Student: The target is a YgiT-type zinc finger protein from a Planctomycetota bacterium, possibly just one domain of it.

Target sequence: MGLILNAVCSACDYREEGLRLGTTHEAIALHDVEVTELYPAPCCGRVQSVAILLGMPLPSPPCAGCGQPLTLDTSQRYAIARLSGEVLSGHPCPACGERTLEFEEVERFT

Starting minibinder sequence: ETLRERLARLARALAPPGEVDEEDYARQFMRFMDGARARRAARGEPVPSRPAWVAEFGALSDADFRLRADLFLDYYRNHILN

The two are predicted to dock like this:
């Protein structure tokens, strides 16, 4: 299952549209699947979608905003519940640092 | 250290003690990796030999490899152990 999300901070003017998240559960069963996760990009002050090919020996992709290498850690990813809206709020905003970032589901796909 | 031994070590580090059979986790990851190689070959894409494929995984940085292991652990818990 995959989602298209918008991220909006209620404490500052930060927003991001069209974030991809998903295929994590179903796609792994296909054995070279792209898993898209959401990470802060401190180099750019933005949330970004990061595509990780679990079955391929490829390095982590660079930052989509500036091209700088990323150090990715699952503890830094946004933990978003794909079946519940309750985990969509209270995330740290990458621009201002307050826990006021909210993700809004725009679209679902399989 | 072999790729399989590295995976078992990472399962010990990433999961609470006793939650995961470390050897089964490593075996399932290796099966997953072999499946990805097989699907690329079935699509007619050039693939290296299995030993070369394994060596390429081993050459990933610790951070890149650990990220894959951690994400696969989520899959292992939710879809293999179910």
């Amino acid at each position: 299952m995959g989602l298209i999300l918008n991220a909006v901070c209620s404490a500052c003017d930060y927003r991001e549209e069209g974030l991809r998240l998903g295929t994590t559960h179903e796609a792994i069963a296909l054995h070279d699947v792209e898993v898209t996760e959401l990470y802060p990009a401190p180099c750019c002050g933005r949330v970004q979608s990061v595509a990780i090919l679990l079955g391929m020996p490829l390095p982590s992709p660079p930052c989509a905003g500036c091209g700088q290498p990323l150090t990715l850690d699952t503890s830094q990813r946004y933990a978003i519940a794909r079946l519940s809206g309750e985990v969509l709020s209270g995330h740290p905003c990458p621009a201002c640092g307050e826990r006021t970032l909210e993700f809004e589901e725009v679209e679902r796909f399989t | 250290e072999t790729l399989r031994e590295r995976l078992a070590r990472l399962a010990r580090a990433l999961a609470p003690p006793g939650e995961v059979d470390e050897e089964d986790y490593a075996r399932q990851f290796m099966r997953f990796m072999d499946g990805a190689r097989a699907r690329r070959a079935a699509r007619g894409e050039p693939v290296p030999s299995r030993p070369a494929w394994v060596a390429e995984f081993g050459a990933l940085s610790d951070a890149d490899f650990r990220l894959r292991a951690d994400l696969f652990l989520d899959y292992y818990r939710n879809h293999i152990l179910n």

Tutor: Nothing here has been measured: every structure and every effect on binding is a model's prediction.

Student: The first step changes R to W at position 43 of the binder. What happens?

Tutor: The ranking hardly moves, so the starting sequence remains the working design. R43, in the binder's second helix, forms a salt bridge with the target's D32, while tryptophan finds no lasting contact. That charge pair appears dispensable.

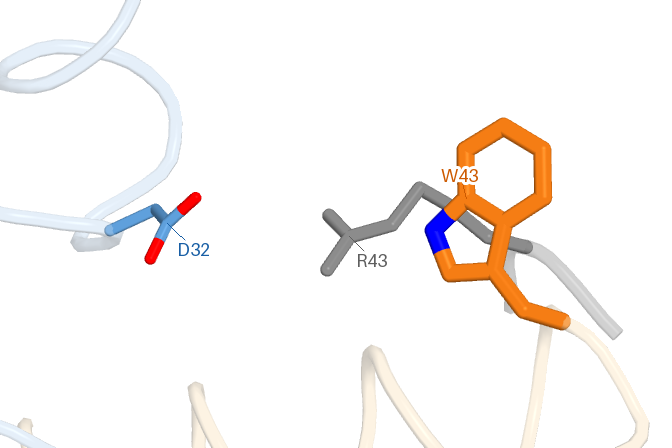
R to W at position 43 near the target's D32, with the old side chain gray, the new one orange and target residues blue. These views use one predicted model apiece and draw its polar contacts as dashes; only those that persist from model to model count as bonds in the text.

Student: What about F to M at position 32 together with L to K at position 60?

Tutor: The pair ranks far lower and is dropped. F32, in the second helix, rests against the target's H31, L54 and G55, and L60, in a loop, touches its P57. The variant cannot be placed on the target with confidence. Losing nonpolar contact may be why, but either mutation could be responsible.

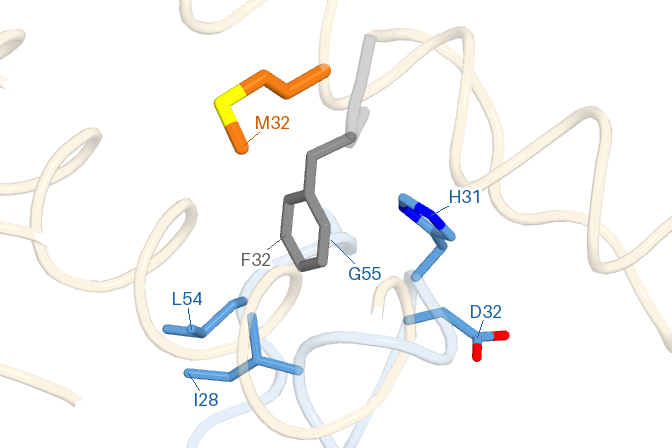
F to M at position 32, laid onto the earlier pose, with target I28, H31, D32, L54 and G55.

Student: And N to S at position 78?

Tutor: It is computed to be about neutral, and N78 stays. This fourth-helix residue has no steady partner, and serine only grazes the target's L83. Elsewhere, F32 loses the target's H31 and D64 loses a hydrogen bond to its S60 backbone, at no evident cost.

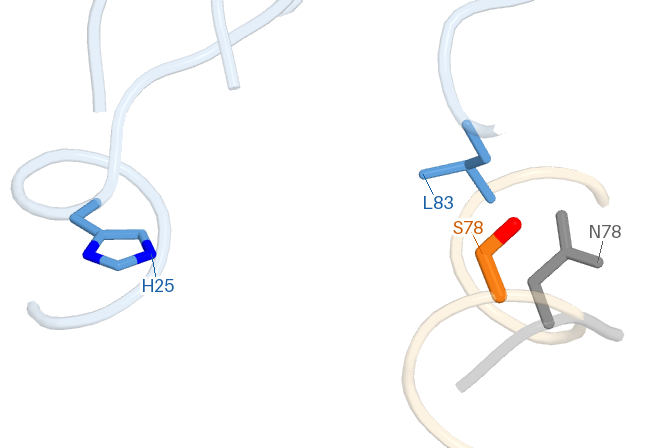
N to S at position 78, with target H25 and L83.

Student: How does F to L at position 57 fare?

Tutor: It is computed to be strongly unfavorable, so F57 stays. From the third helix, its ring covers the target's G55, M56 and P57. With leucine, no reliable pose emerges, suggesting that this loop needs a broad, flat side chain against it.

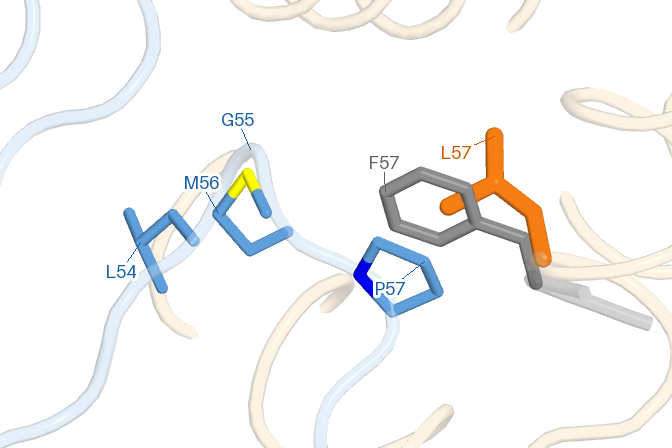
F to L at position 57, laid onto the earlier pose, with target L54 through P57.

Student: What does D to K at position 74 do?

Tutor: The rank is essentially unchanged, and D74 is retained. This fourth-helix aspartate pairs with the target's R77, whereas lysine pairs with its E37. With both charges within reach, one salt bridge seems to substitute for the other.

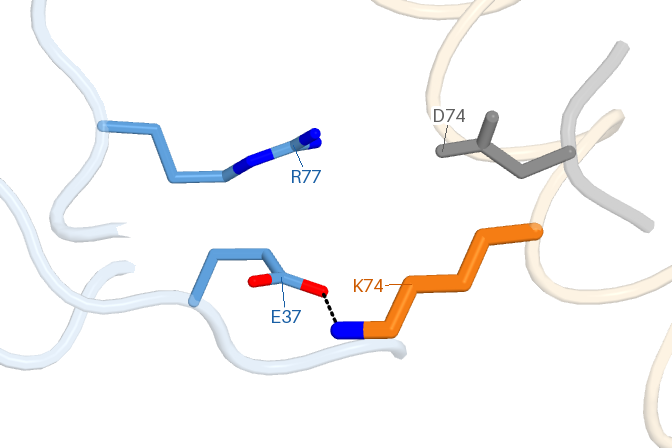
D to K at position 74, with target E37 and R77.

Student: Next comes V to I at position 54 with F to W at position 57.

Tutor: That ranks higher and becomes the working design. Both sit in the third helix. Position 54 has no steady target contact before or after, while W57 covers the target's G55, M56 and P57 as phenylalanine does. A larger ring may fit that loop more fully, though I54 could also contribute.

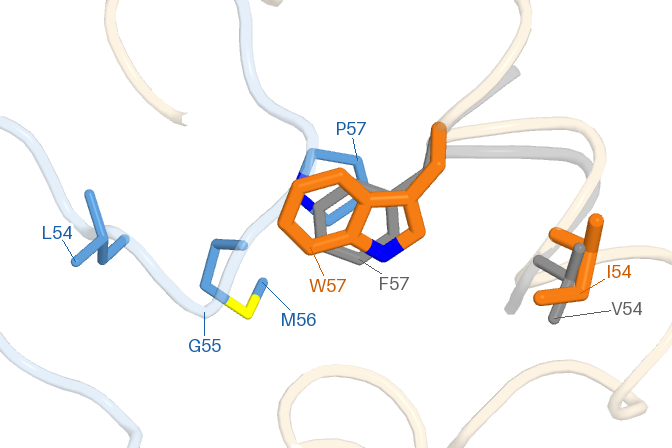
F to W at position 57 and V to I at position 54, with target L54 through P57.

Student: What about R to Y at position 43?

Tutor: It ranks about level, so R43 remains. Tyrosine replaces the salt bridge with a hydrogen bond to the target's D32 and leans against that residue. As with tryptophan, the position looks tolerant.

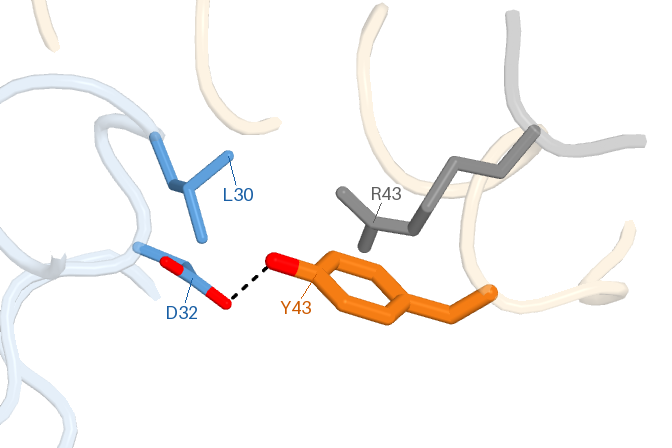
R to Y at position 43, with the old binder laid onto the new pose, beside target L30 and D32.

Student: And E to Q at position 56?

Tutor: This mutation is computed to be favorable and joins the working design. Both side chains lie against the target's P57 from the third helix, so the contacts don't explain the gain. Perhaps a neutral amide is more comfortable than a charge beside the nonpolar proline.

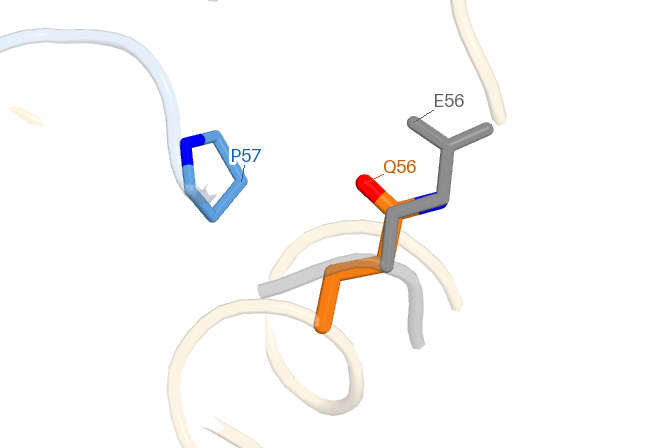
E to Q at position 56, with target P57.

Student: What comes of F to L at position 32 plus R to Q at position 68?

Tutor: Together they rank higher, and both are carried forward. L32 keeps the target's L54 and G55 but lets go of V33. In the fourth helix, R68 touches the target's L54 and hydrogen-bonds to the backbone of M56 and L58; Q68 bonds to the backbone of L53, G55 and M56 instead. The binder's A36 moves from G55 to M56, while W53 gains M56 and Y75 gains L54. A short amide that both donates and accepts hydrogen bonds may suit this backbone, but neither mutation is tested alone.

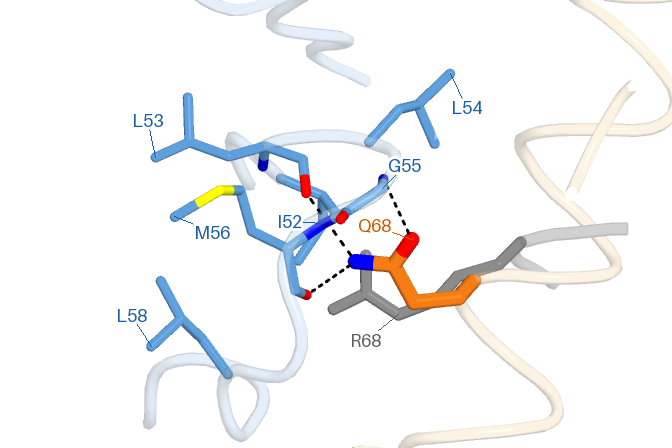
R to Q at position 68, with target I52 through M56 and L58.

Student: How about A to V at position 36?

Tutor: No real change in rank, so A36 stays. In the second helix, alanine touches the target's M56, and valine adds G55. The binder's L32 also reaches the target's I28, and R39 bonds to the backbone of I28 and A29. There seems to be room for valine, but the extra contacts bring no predicted benefit.

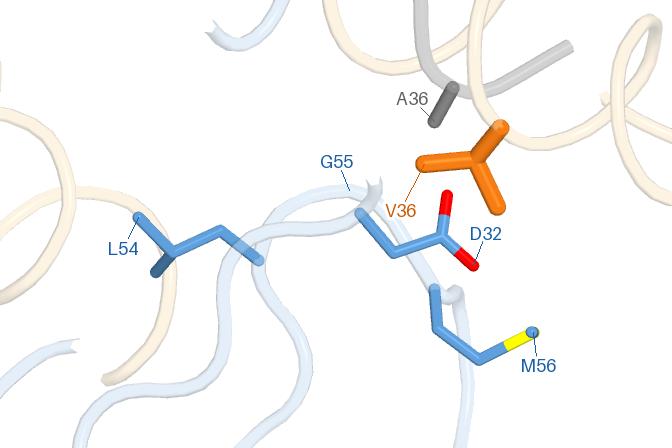
A to V at position 36, with target D32, L54, G55 and M56.

Student: And D to L at position 70?

Tutor: It ranks lower and is set aside. D70, in the fourth helix, has a hydrogen bond to the target's T74 and a salt bridge to R77; leucine merely rests against T74. The binder's D64 also loses its hold on the target's P59 and S60 backbone. Some nonpolar contacts appear elsewhere, but this spot seems to prefer a polar residue.

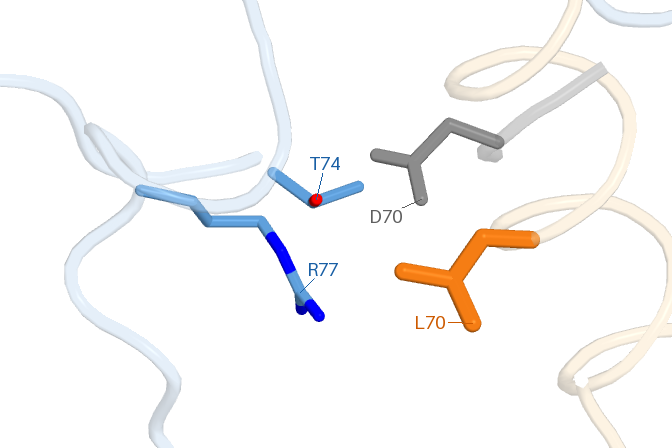
D to L at position 70, with target T74 and R77.

Student: What happens with L to N at position 60?

Tutor: The design ranks far lower, and L60 is kept. Leucine nestles against the target's P57 and L58, whereas asparagine leaves the binding pose uncertain. A polar group probably cannot stand in for that hydrophobic contact, which also fits the earlier variant carrying lysine here.

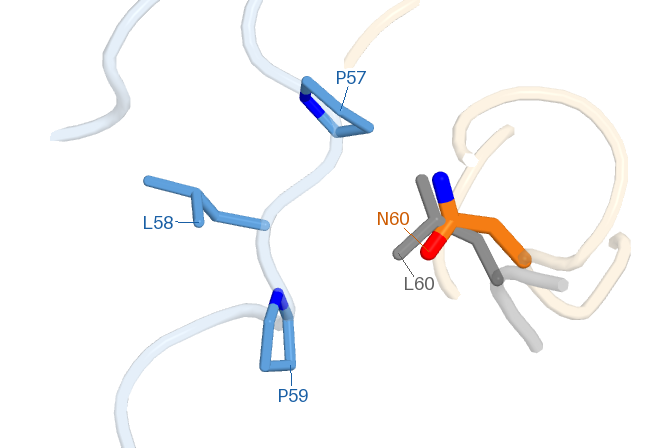
L to N at position 60, laid onto the earlier pose, with target P57, L58 and P59.

Student: And L to D at position 71?

Tutor: That is computed to be highly unfavorable, so L71 remains. From the fourth helix, leucine contacts the target's V35 and I52. Aspartate keeps V35 and pairs with the target's R77, but loses I52 and sits near the negative E37. The pose shifts, and the binder's D74 loses its own bridge to R77. A charge seems poorly suited to this hydrophobic patch.

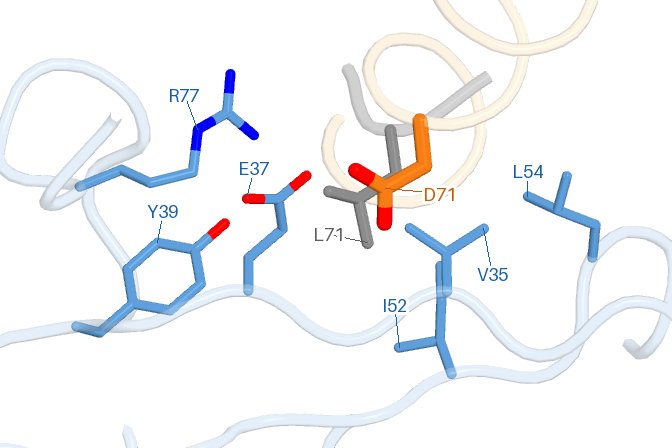
L to D at position 71, with target V35, E37, I52 and R77 among the residues drawn.

Student: What about L to R at position 14?

Tutor: It ranks higher and enters the working design. Neither residue has a steady target contact from this first-helix position. Elsewhere, L32 gains the target's V33, L71 gains its L54 and T74, and D70 loses the bridge to R77. Any effect is presumably indirect, and the contacts offer no clear cause.

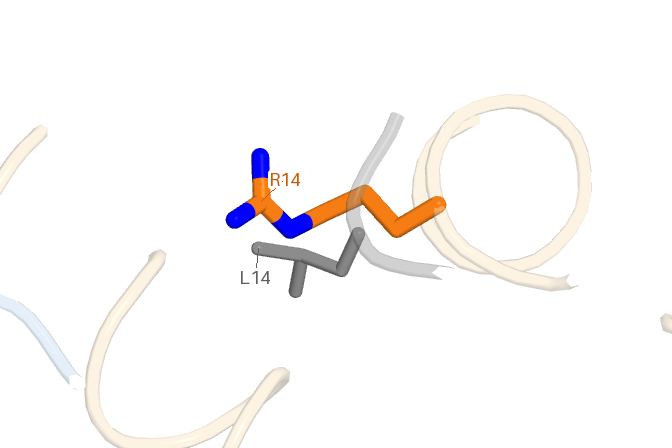
L to R at position 14, with no target residue close enough to be drawn.

Student: How does L to F at position 67 turn out?

Tutor: Much lower in rank, so L67 stays. This fourth-helix leucine sits against the target's I52 and L72. Phenylalanine adds Y39 and T74, but the binder's Y75 and H79 lose hydrogen bonds to the target's E26 backbone and H25, respectively, and L60 loses P59. The ring may fit locally only by disturbing contacts farther away.

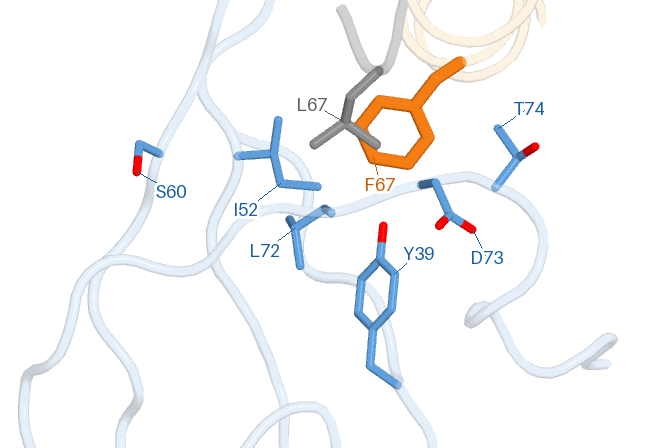
L to F at position 67, with target Y39, I52, L72 and T74 among the residues drawn.

Student: And R to H at position 40 with Q to F at position 68?

Tutor: The combination ranks far lower and is discarded. R40, in the second helix, lies along the target's M56, while histidine only brushes L53. F68 touches the target's V33, V35 and L54 but cannot make glutamine's hydrogen bonds. The pose shifts, taking L32 off the target's L54 and G55. Losing the backbone bonds is a plausible cause, though H40 may share the blame.

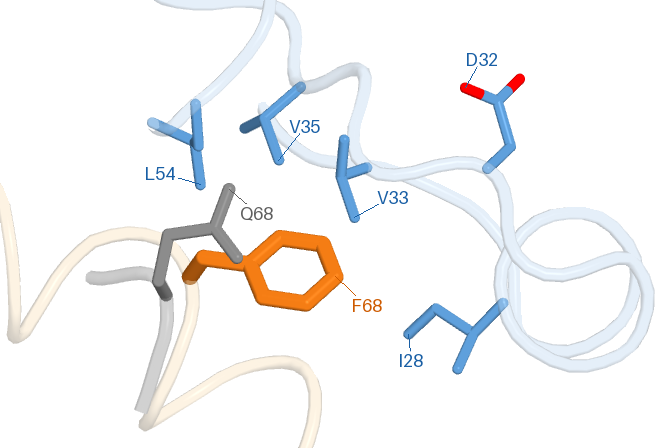
Q to F at position 68, with the old binder laid onto the new pose, near target V33, V35 and L54.

Student: What about R to V at position 40 with D to Y at position 64?

Tutor: This pair is computed to be very unfavorable and is not kept. D64, in the fourth helix, touches the target's P59 and hydrogen-bonds to S60, including its backbone. In the shifted pose, Y64 meets the target's G22, T23 and V35, and V40 meets E26 rather than M56. The original contacts may help hold the binder in register, but the mutations' effects cannot be separated.

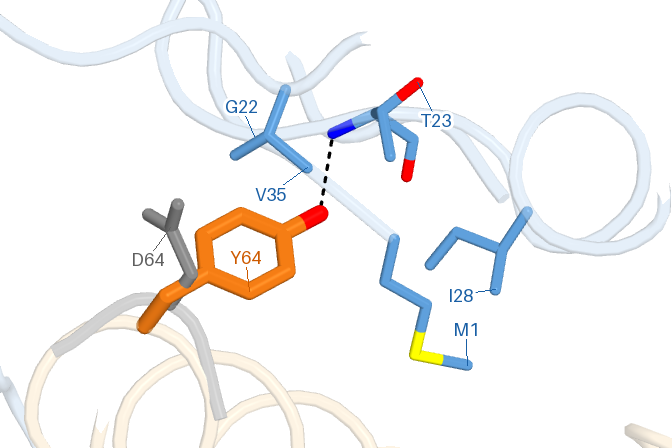
D to Y at position 64, with the old binder laid onto the new pose, near target G22, T23 and V35.

Student: And L to K at position 71 with H to K at position 79?

Tutor: They rank much lower, leaving the working design as it is. L71 contacts the target's I52, L54 and T74. Lysine keeps I52 and L54 and forms a salt bridge with E37, but comes close to the positive R77. H79, in the fourth helix, touches and hydrogen-bonds to the target's H25, and K79 loses that partner. Either mutation could matter, though it looks as if each charge at position 71 meets a like charge.

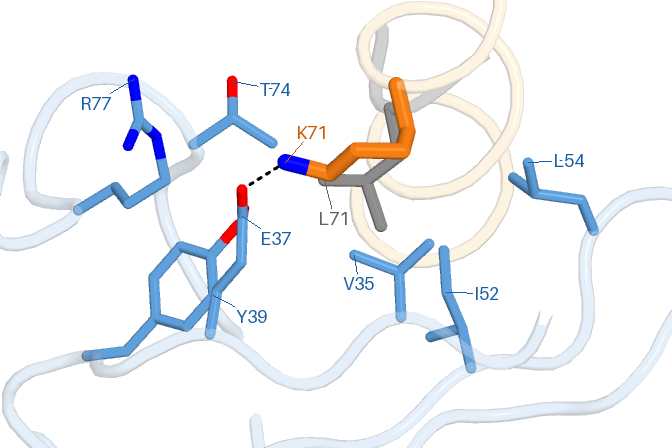
L to K at position 71, with target E37, I52, L54 and R77 among the residues drawn.

Student: What does L to I at position 67 do?

Tutor: It is computed to be strongly unfavorable, and leucine is retained. Like phenylalanine, isoleucine keeps the target's I52 and L72 and adds Y39 and T74, while L60 again loses P59. The binder's L71 also trades the target's T74 for E37 and R77. Since isoleucine matches leucine in size, shape may be what matters, though the contacts don't fully explain so large a drop.

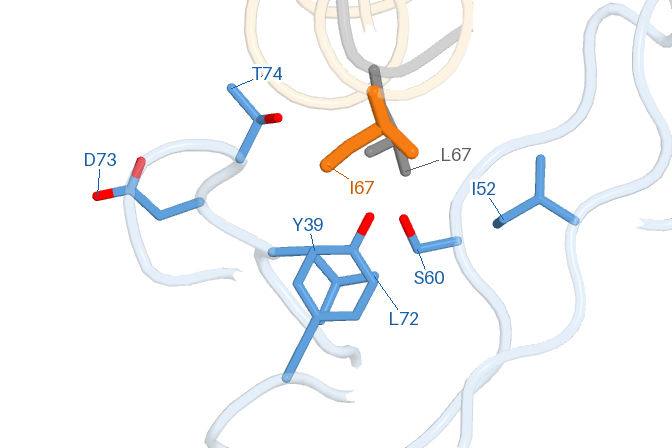
L to I at position 67, with target Y39, I52, L72 and T74 among the residues drawn.

Student: Which design comes out best overall?

Tutor: The working design that carries R14, L32, I54, Q56, W57 and Q68. It ranks far higher than the start, and its interface is predicted with confidence.

Final sequence: ETLRERLARLARARAPPGEVDEEDYARQFMRLMDGARARRAARGEPVPSRPAWIAQWGALSDADFRLQADLFLDYYRNHILN

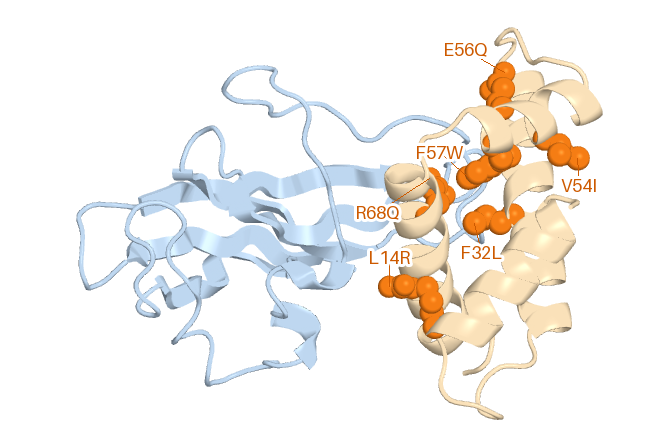
The final complex, with the target pale blue, the binder pale orange and side chains that differ from the start as orange spheres.

Student: So what does this target want from a binder?

Tutor: The predictions favor a close fit around the target's loop from L54 to S60. That means a large aromatic at binder position 57 and a hydrophobic leucine at 60, with neutral glutamine preferred to glutamate at 56. The best design also has L32 against that loop, Q68 bonding to its backbone and D64 bonding to S60, although those positions are only varied in pairs.

Along the fourth helix, the predictions favor leucine at 67 and 71, against the target's I52 and its neighbors, and aspartate over leucine at 70. Binder positions 36, 43, 74 and 78 tolerate the substitutions tried, and arginine is favored at 14 for no clear reason.

The changes to avoid are leucine at 57, a polar residue at 60, phenylalanine or isoleucine at 67, and a charge at 71. Replacing R40, D64, Q68 or H79 calls for caution, since each is lost in a pair that ranks far lower. Extra contacts or a new salt bridge do not by themselves improve predicted binding.